# Shaping an antibody interface against a bacterial glycosyltransferase

The target is a bacterial glycosyltransferase family 2 protein: MALVDILIPTYGRKTGLAVVLTSLFGQTFSDFNVIVSDQTKEGETYLESIEIQTLAQALRWQGHEVTLHRHLPRRGLAEQRQFLLEQSSAPYVHYLDDDVLLDPSALHAC

The starting antibody Fv, with VH and VL each numbered sequentially: VH: EVQLQESGAELMKPGASVKISCKATGYKFTKGAIEWIKQRPGHSLEWIGEIHPKNSITYYNEKVKGKVTFTADASSNTAYMQLSSLTSEDSAVYYCARLDSNSIYWGQGTTLTVSS VL: DIELTQSPATLSVTPGDSVSLSCRASQSIDEILHWYQQKSHESPRLLIKYADELDSGIPSRFSGSGSGTDFTLSINSVETEDFGVYFCQQLDSDPVTFGGGTKLDIK

Predicted complex (target, then binder):
Amino acid sequence: MALVDILIPTYGRKTGLAVVLTSLFGQTFSDFNVIVSDQTKEGETYLESIEIQTLAQALRWQGHEVTLHRHLPRRGLAEQRQFLLEQSSAPYVHYLDDDVLLDPSALHAC
Amino acid sequence: EVQLQESGAELMKPGASVKISCKATGYKFTKGAIEWIKQRPGHSLEWIGEIHPKNSITYYNEKVKGKVTFTADASSNTAYMQLSSLTSEDSAVYYCARLDSNSIYWGQGTTLTVSS
Amino acid sequence: DIELTQSPATLSVTPGDSVSLSCRASQSIDEILHWYQQKSHESPRLLIKYADELDSGIPSRFSGSGSGTDFTLSINSVETEDFGVYFCQQLDSDPVTFGGGTKLDIK
Repeated sequence: MALVDILIPTYGRKTGLAVVLTSLFGQTFSDFNVIVSDQTKEGETYLESIEIQTLAQALRWQGHEVTLHRHLPRRGLAEQRQFLLEQSSAPYVHYLDDDVLLDPSALHAC
Repeated sequence: EVQLQESGAELMKPGASVKISCKATGYKFTKGAIEWIKQRPGHSLEWIGEIHPKNSITYYNEKVKGKVTFTADASSNTAYMQLSSLTSEDSAVYYCARLDSNSIYWGQGTTLTVSS
Repeated sequence: DIELTQSPATLSVTPGDSVSLSCRASQSIDEILHWYQQKSHESPRLLIKYADELDSGIPSRFSGSGSGTDFTLSINSVETEDFGVYFCQQLDSDPVTFGGGTKLDIK
């Protein structure tokens, strides 16, 4: 169990998710795990793409747990945030939208 | 059963601040967000934002930036919305609500009247 | 922001009539739209969730349909207790937005 769970909602934005996961590599704070919720339709999902899987595995090699959920049916961003919160057991949570870049020190502010 | 109980009606003067409460029962307070909604007389409903009580993570409608502050107290299962620098445009009924995957549950509303 | 346009603004009917209320979104919101009834001095009452799912305890004369941008709330055989204002709400994306409402009046 890490101190912080990073909660990432995603929907139809593969590149956005890839950028957010990449920005987590650069974090100087290391006591976090990652939970992703994807509401992209069956057949259009990208969680199993080589790009996302490679980023997830690289984060795991840094010592983070990375959990990728296909959360269907799609029920909107507010419900997706609620689902992500329910998946977390960490003392703290931090939401990242799939269009946000973090600077290297952002998680220390948590 | 999810229940949201809001604080009572408020009569305030322009320029003052007010804090409206929403006490939640029937679910684990830190596992659910509280939504805040405004309804001016004769107008539709306007989403103000939400608070996630676990870390007091907040999302505000850009239209209310600087007007509204959300807080939460997990020990009392109560969320709060503070409105500052009140004007007549702030006269409305304010609802808290809880959204889950099955439904949405509304408080009874708090009527705020700002009168000069 | 996603705009929800409801029509008509007011609908006058006689009890027993069947009616349809329209809600149009400015962009696709899939099925992520709720319908509410609001009577004077009351909090909104959820009728239909996710476009077509009847909420618990809501009479079966209410139904919803649509997806994408065009949504309809139907009331089969209006009863006197059904008069009030009806709102649609989208929860697809922030900010959450509501339609302007349709007032259902007795003729």

All structures and binding effects here are computer predictions, not measurements.

## The VH loops and the surface around Arg81

What does VH Tyr59→Phe / VL Val96→Ser do to the starting design? The tyrosine rests against the target's Arg81, while the valine has no lasting contact.

Predicted binding is improved, and this mutant becomes the baseline. VH Phe59 lies against both Arg81 and Tyr95 of the target. Shedding the hydroxyl may help the ring settle beside an aromatic neighbor, though the serine could also contribute.

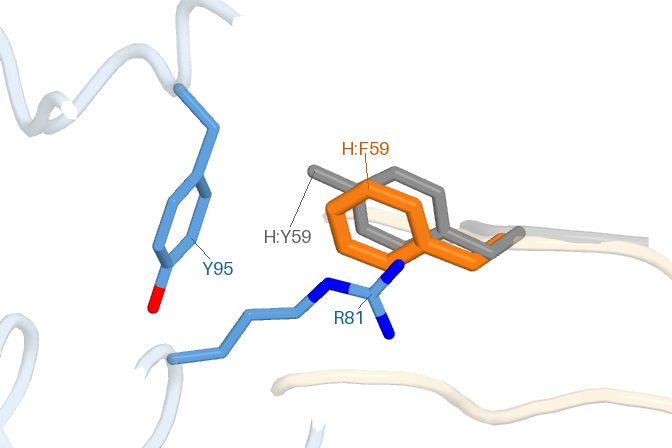
VH Tyr59→Phe beside Arg81 and Tyr95, with the old side chain gray, the new one orange and target residues blue. Throughout, dashed lines are the polar contacts of just the one model drawn; the text follows the consensus of the predictions, so the two can differ.

How does VH His52→Tyr / VH Phe59→Leu / VL Leu91→Lys fare? Both original VH rings contact target Arg81 and Tyr95, and the VL leucine skims target residues 75–78.

Predicted binding is essentially unchanged, so the baseline stays. VH Tyr52 keeps both partners and adds a hydrogen bond to Arg81, and VL Lys91 meets target Ala78, but VH Leu59 only grazes Arg81. Gains and losses may cancel.

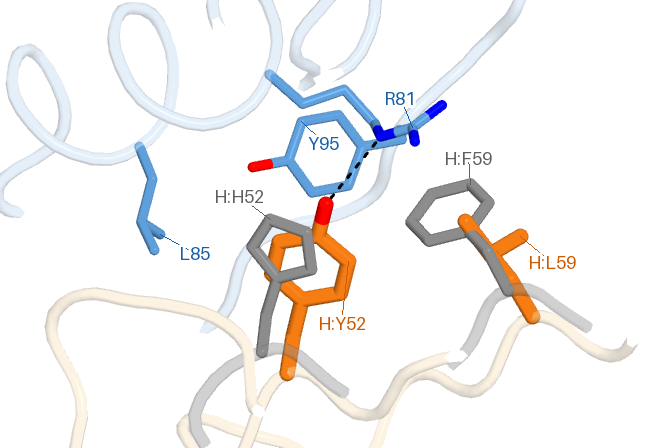
VH His52→Tyr / VH Phe59→Leu with target Arg81, Leu85 and Tyr95.

What about VH Asn55→Lys / VL Ser93→Gln? The asparagine touches target Tyr92 and hydrogen-bonds to the Val93 backbone. The serine has no regular partner.

The predicted gain is large, and both replacements join the baseline. VH Lys55 lies along target Val93 and hydrogen-bonds to the backbone of Ala90 and Pro91. In the adjusted pose, VH Glu50 and VH His52 reach target Ala78. Since VL Gln93 still lacks a steady contact, lysine's longer reach is the likelier cause.

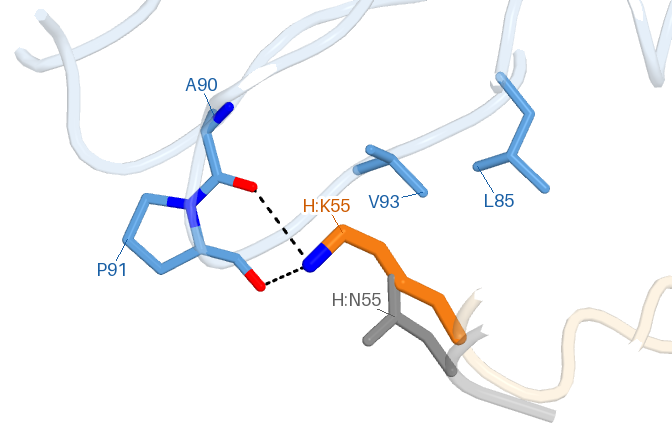
VH Asn55→Lys near target Leu85, Ala90, Pro91 and Val93, with the old binder laid onto the new pose.

What happens with VH Thr30→Pro / VH Ser101→Gly? The threonine's backbone hydrogen-bonds to target Gln82, and the serine sits against target Glu79.

Predicted binding is sharply reduced. Neither new residue holds a contact, and VH Lys55 loses its bond to target Pro91. Proline restricts a backbone while glycine loosens it, so either could disturb the shape of its loop.

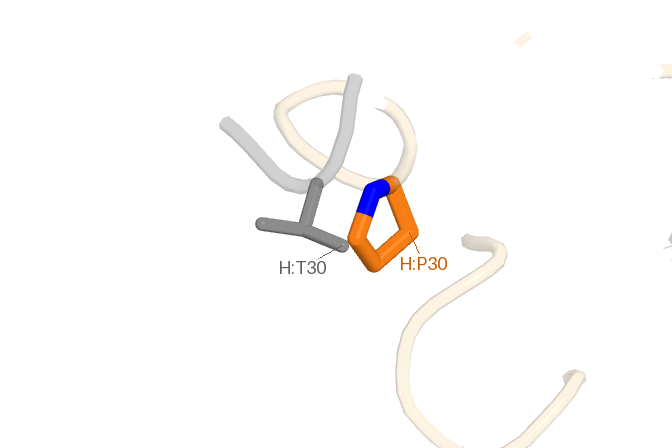
VH Thr30→Pro, with no target residue close enough to draw.

Does VH Gly32→Asn / VH Ala33→Ser make a difference? Both of the small original residues only brush target Gln82.

Predicted binding stays about level, and the baseline is kept. The new polar side chains remain at the fringe of the interface, which may explain the indifference, although VH Lys31 gains a backbone hydrogen bond to Gln82.

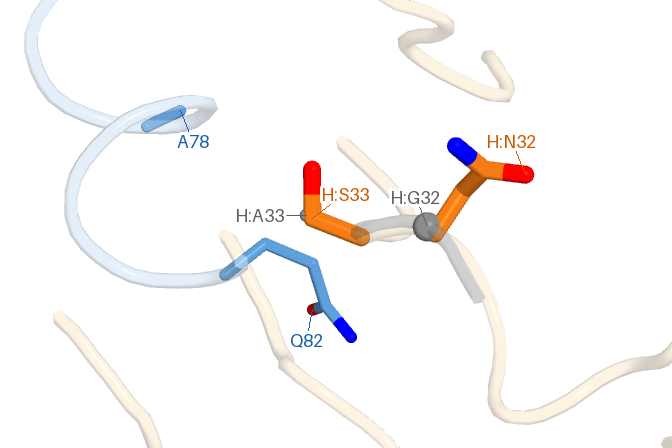
VH Gly32→Asn / VH Ala33→Ser beside target Ala78 and Gln82.

## The arginines and the hydrophobic patch

What follows from VL Glu31→Ile / VL Asp94→Leu? The glutamate hardly reaches target Arg74, whereas the aspartate contacts target Leu77 and forms a salt bridge with Arg81.

This mutant brings a large predicted loss. VL Ile31 has no stable contact, VL Leu94 merely skims Arg81, and two VH residues let go of target Ala78. A bulky, nonpolar group is probably a poor neighbor for the arginine's charge.

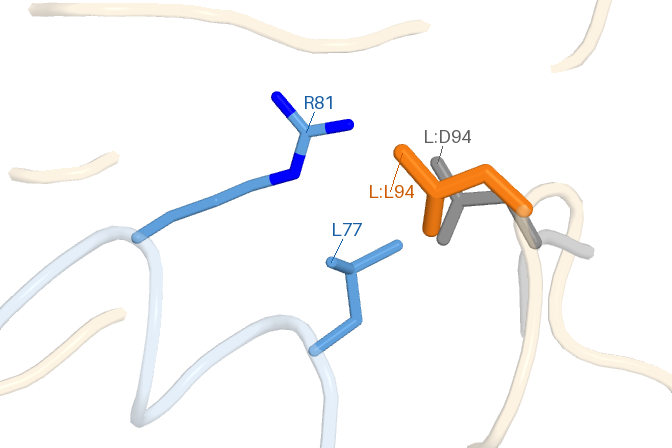
VL Asp94→Leu with target Leu77 and Arg81.

How does the interface respond to VH Ile57→Asn / VL Ile29→Leu? The VH isoleucine covers the target's hydrophobic patch of Leu85, Val93 and Tyr95. The VL one grazes target Arg74.

Predicted binding is reduced. VH Asn57 retains only Tyr95, while VL Leu29 touches Arg74 as lightly as its predecessor. A polar amide plausibly suits this greasy patch less well than a hydrocarbon does.

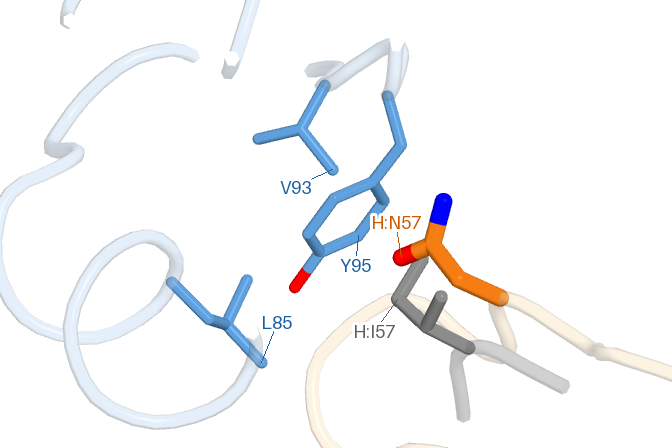
VH Ile57→Asn at target Leu85, Val93 and Tyr95.

What comes of VH Glu50→Val / VH Lys55→Leu / VL Ile32→Trp? On the target, the glutamate touches Ala78 and pairs with Arg81, the lysine bonds to Ala90 and Pro91, and the isoleucine leans on Arg74 and Arg75.

A steep predicted loss follows. VH Val50 falls out of contact, VH Leu55 keeps only Val93, and VL Trp32 keeps only Arg74. Salt bridges vanish from both VH Glu50 to Arg81 and VL Asp30 to Arg74. Lost charge pairing is a reasonable suspect, but no replacement is tested alone.

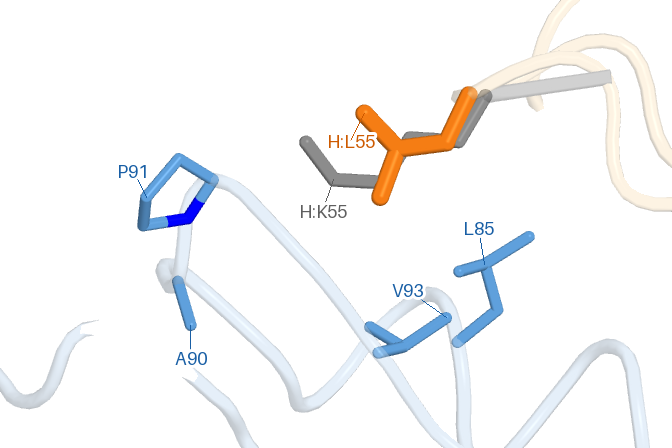
VH Lys55→Leu near target Leu85, Ala90, Pro91 and Val93.

And VH Lys55→Asp / VH Phe59→Tyr? This exchanges the lysine that bonds to the target's Ala90–Pro91 backbone and the ring that spans its Arg81 and Tyr95.

Predicted binding is greatly reduced. VH Asp55 touches target Tyr92 and bonds to the Val93 backbone, as the starting asparagine does, and VH Tyr59 gives up Tyr95. The mutant seems to undo both earlier gains by restoring the starting arrangement.

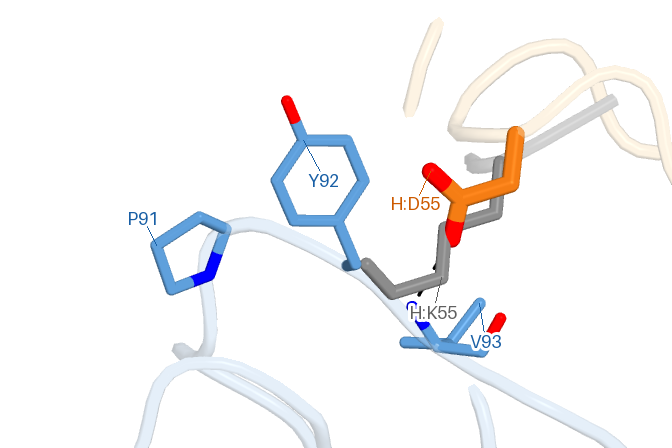
VH Lys55→Asp near target Pro91, Tyr92 and Val93, with the old binder laid onto the new pose.

## Gln82 and the Arg74–Gly76 loop

Where does VH Thr30→Tyr / VH Gly32→Asn / VL Tyr50→Asn lead? The threonine's backbone bonds to target Gln82, the glycine brushes that same residue, and the tyrosine lies against target Arg75.

It leads to a predicted loss. All three positions keep their contacts, which therefore explain little, although VH His52 leaves target Ala78. One possibility is that Arg75's flat guanidinium group prefers an aromatic face to a small amide.

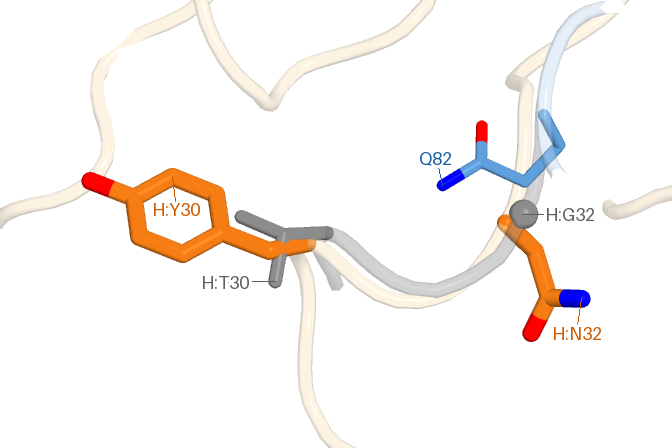
VH Thr30→Tyr / VH Gly32→Asn beside target Gln82.

What is the effect of VL Tyr50→Phe / VL Leu91→Ile / VL Asp92→Asn? The tyrosine contacts target Arg75, the leucine shares a backbone-to-backbone hydrogen bond with target Leu77, and the aspartate forms a salt bridge with target Arg74.

Predicted binding is improved, and all three enter the baseline. VL Phe50 stays on Arg75, and VL Ile91 keeps its bond while adding target Gly76. VL Asn92 trades the salt bridge for side-chain and backbone hydrogen bonds to Arg74 and also meets target Tyr11. A closer fit around this loop may outweigh the lost charge pairing.

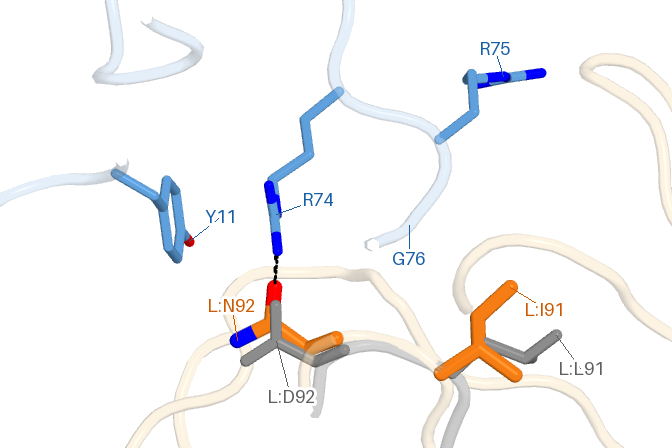
VL Leu91→Ile / VL Asp92→Asn with target Tyr11, Arg74, Arg75 and Gly76.

How does VH His52→Ser / VL Asp30→Trp / VL Ile91→His compare? The histidine nestles among target Ala78, Arg81 and Gln82. The aspartate bonds to target Tyr11 and touches Lys41, while the isoleucine engages target Gly76 and Leu77.

The predicted loss is large. VH Ser52 retains just a hydrogen bond to Gln82, and VL His91 loses Gly76, although VL Trp30 spreads over target Tyr11, Lys41 and Arg74. Extra bulk at the edge apparently cannot make up for lost packing near the center.

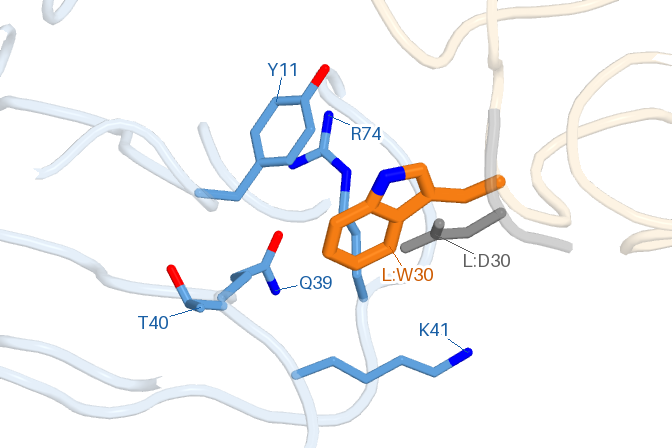
VL Asp30→Trp among target Tyr11, Gln39, Thr40, Lys41 and Arg74.

## The helix and its neighboring strand

What does VH Ile57→Leu / VH Leu99→Ala / VL Asp94→Ser change? The isoleucine covers the hydrophobic patch, the leucine skims target Ala78 and Glu79, and the aspartate pairs with target Arg81.

Predicted binding is about the same, so none is adopted. VH Leu57 holds only target Tyr95, VH Ala99 loses touch, and VL Ser94 grazes target Leu77 and Arg81. The thinner contacts do not explain this tolerance, but it suggests that the salt bridge is dispensable when a small polar residue takes over.

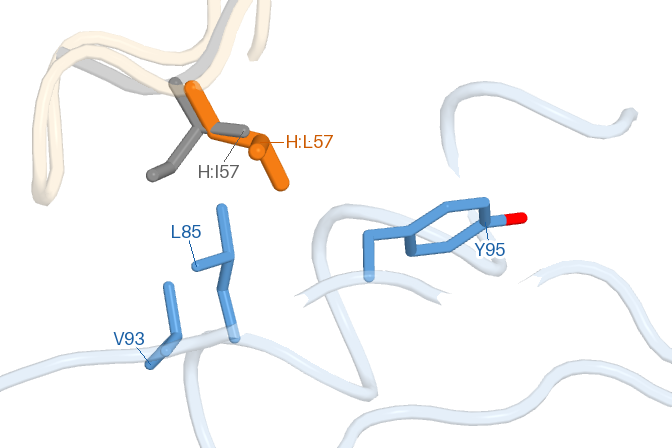
VH Ile57→Leu at target Leu85, Val93 and Tyr95.

Does VH Glu35→Val / VH Lys55→Met shift the balance? The glutamate scarcely meets target Ala78, and the lysine runs along target Val93 to bond with Ala90 and Pro91.

There is no clear predicted gain or loss, and the baseline stands. VH Val35 has no lasting contact, while VH Met55 lies against target Leu85, Tyr92 and Val93. Hydrophobic packing may substitute for the hydrogen bonds, implying that length and flexibility matter more here than positive charge.

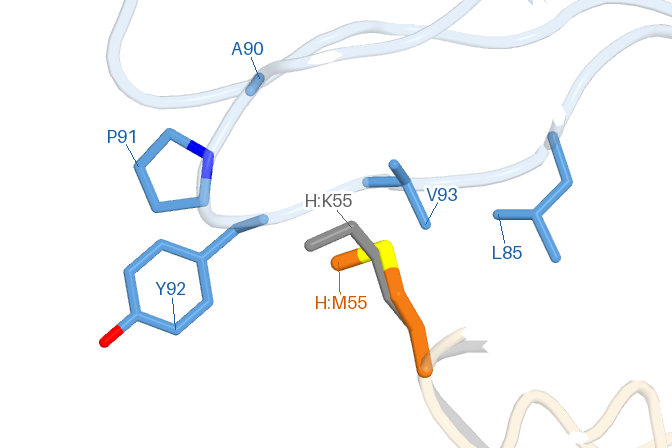
VH Lys55→Met with target Leu85, Ala90, Pro91, Tyr92 and Val93.

What about VH Ile57→Tyr / VH Phe59→Glu? Both original residues touch target Tyr95, with the isoleucine also covering Leu85 and Val93, and the phenylalanine Arg81.

Here predicted binding is strongly reduced. VH Tyr57 contacts Arg81 and Tyr95 but leaves the rest of the patch. VH Glu59 hardly reaches Arg81 and forms no salt bridge, so the mutant probably gives up nonpolar packing for little in return.

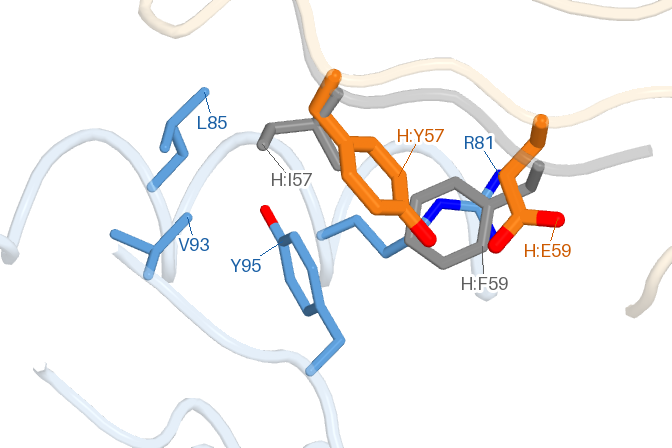
VH Ile57→Tyr / VH Phe59→Glu with target Arg81, Leu85, Val93 and Tyr95.

How does VH Gly32→Gln / VH Phe59→Trp / VL Asp94→Trp turn out? On the target, the glycine brushes Gln82, the phenylalanine spans Arg81 and Tyr95, and the aspartate engages Leu77 and Arg81.

The result is a large predicted loss. VH Gln32 bonds to Gln82 and VL Trp94 covers target Leu77, Ala78 and Arg81. However, VH Trp59 finds no steady partner, and VH Lys31 loses its salt bridge to target Glu86. Two tryptophans may be too much for the space around Arg81.

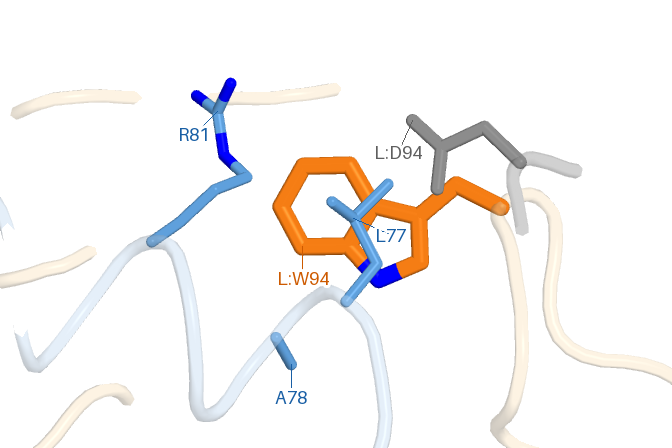
VL Asp94→Trp beside target Leu77, Ala78 and Arg81.

## Around Arg75 and Gln82

What happens with VL Glu31→Asp / VL Phe50→Tyr? The glutamate has no regular partner, and the phenylalanine rests on target Arg75.

Predicted binding is effectively unchanged, and neither is kept. VL Asp31 remains unengaged. VL Tyr50 stays on Arg75 and bonds to its backbone, while VH Ser101 loses its own bond to that arginine. The ring seems to count for more than the hydroxyl.

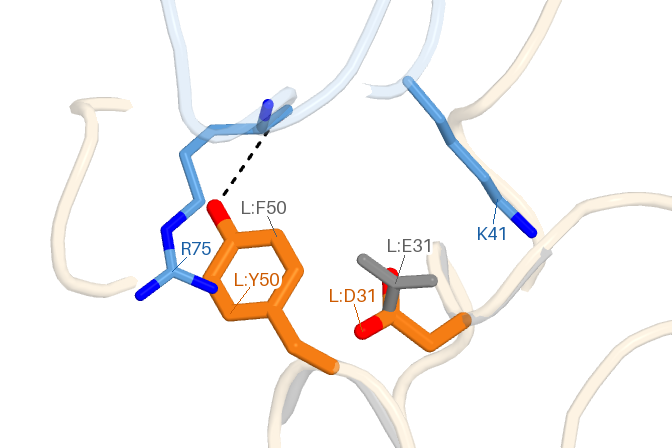
VL Glu31→Asp / VL Phe50→Tyr near target Lys41 and Arg75.

Does VH Thr30→Gln / VH Gly32→Leu alter the picture? The threonine bonds through its backbone to target Gln82, which the glycine lightly touches.

Predicted binding holds roughly steady, leaving the baseline in place. VH Gln30 loses the bond, and VH Leu32 only skims Gln82. The backbone of VH Ala33 bonds to Gln82 instead, suggesting that this loop has several ways to hold it.

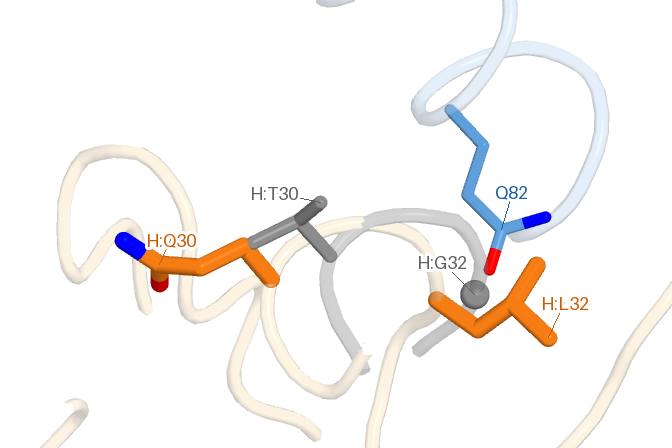
VH Thr30→Gln / VH Gly32→Leu beside target Gln82.

## The whole interface

The best design carries VH Asn55→Lys / VH Tyr59→Phe / VL Tyr50→Phe / VL Leu91→Ile / VL Asp92→Asn / VL Ser93→Gln / VL Val96→Ser, for a large predicted gain over the start.

Its sequence is: VH: EVQLQESGAELMKPGASVKISCKATGYKFTKGAIEWIKQRPGHSLEWIGEIHPKKSITFYNEKVKGKVTFTADASSNTAYMQLSSLTSEDSAVYYCARLDSNSIYWGQGTTLTVSS VL: DIELTQSPATLSVTPGDSVSLSCRASQSIDEILHWYQQKSHESPRLLIKFADELDSGIPSRFSGSGSGTDFTLSINSVETEDFGVYFCQQINQDPSTFGGGTKLDIK

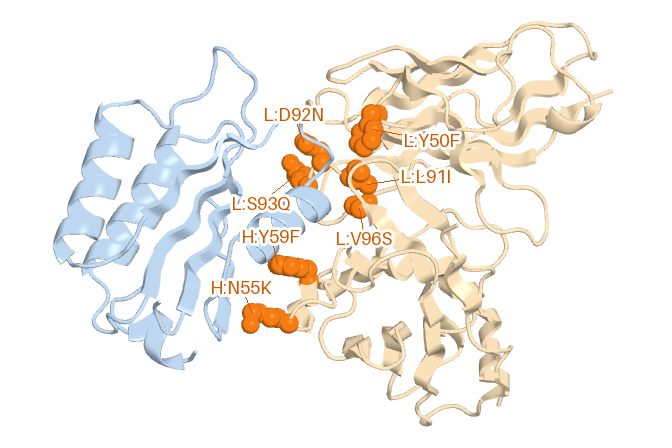
The final complex, with the target pale blue, the binder pale orange and side chains that differ from the start as orange spheres.

Because every mutant combines replacements, the target's preferences at single positions are inferences. Around its Leu85, Val93 and Tyr95, the predictions favor a long, flexible lysine or methionine at VH 55, isoleucine or leucine at VH 57, and phenylalanine at VH 59, where leucine also appears tolerable. Near target Arg81, they favor keeping VH Glu50, a ring at VH 52, and a compact aspartate or serine at VL 94.

Along the target's Arg74–Leu77 stretch, the favored combination is an aromatic ring at VL 50 with VL Ile91 and VL Asn92. Opposite target Gln82, VH 30 and VH 32 accept some variety.

The replacements to avoid are those that accompany predicted losses: proline at VH 30 with glycine at VH 101, aspartate or leucine at VH 55, asparagine or tyrosine at VH 57, glutamate or tryptophan at VH 59, and bulky nonpolar groups at VL 94. Although this site is rich in arginine, the predictions favor well-fitted packing and hydrogen bonds over simply adding negative charge.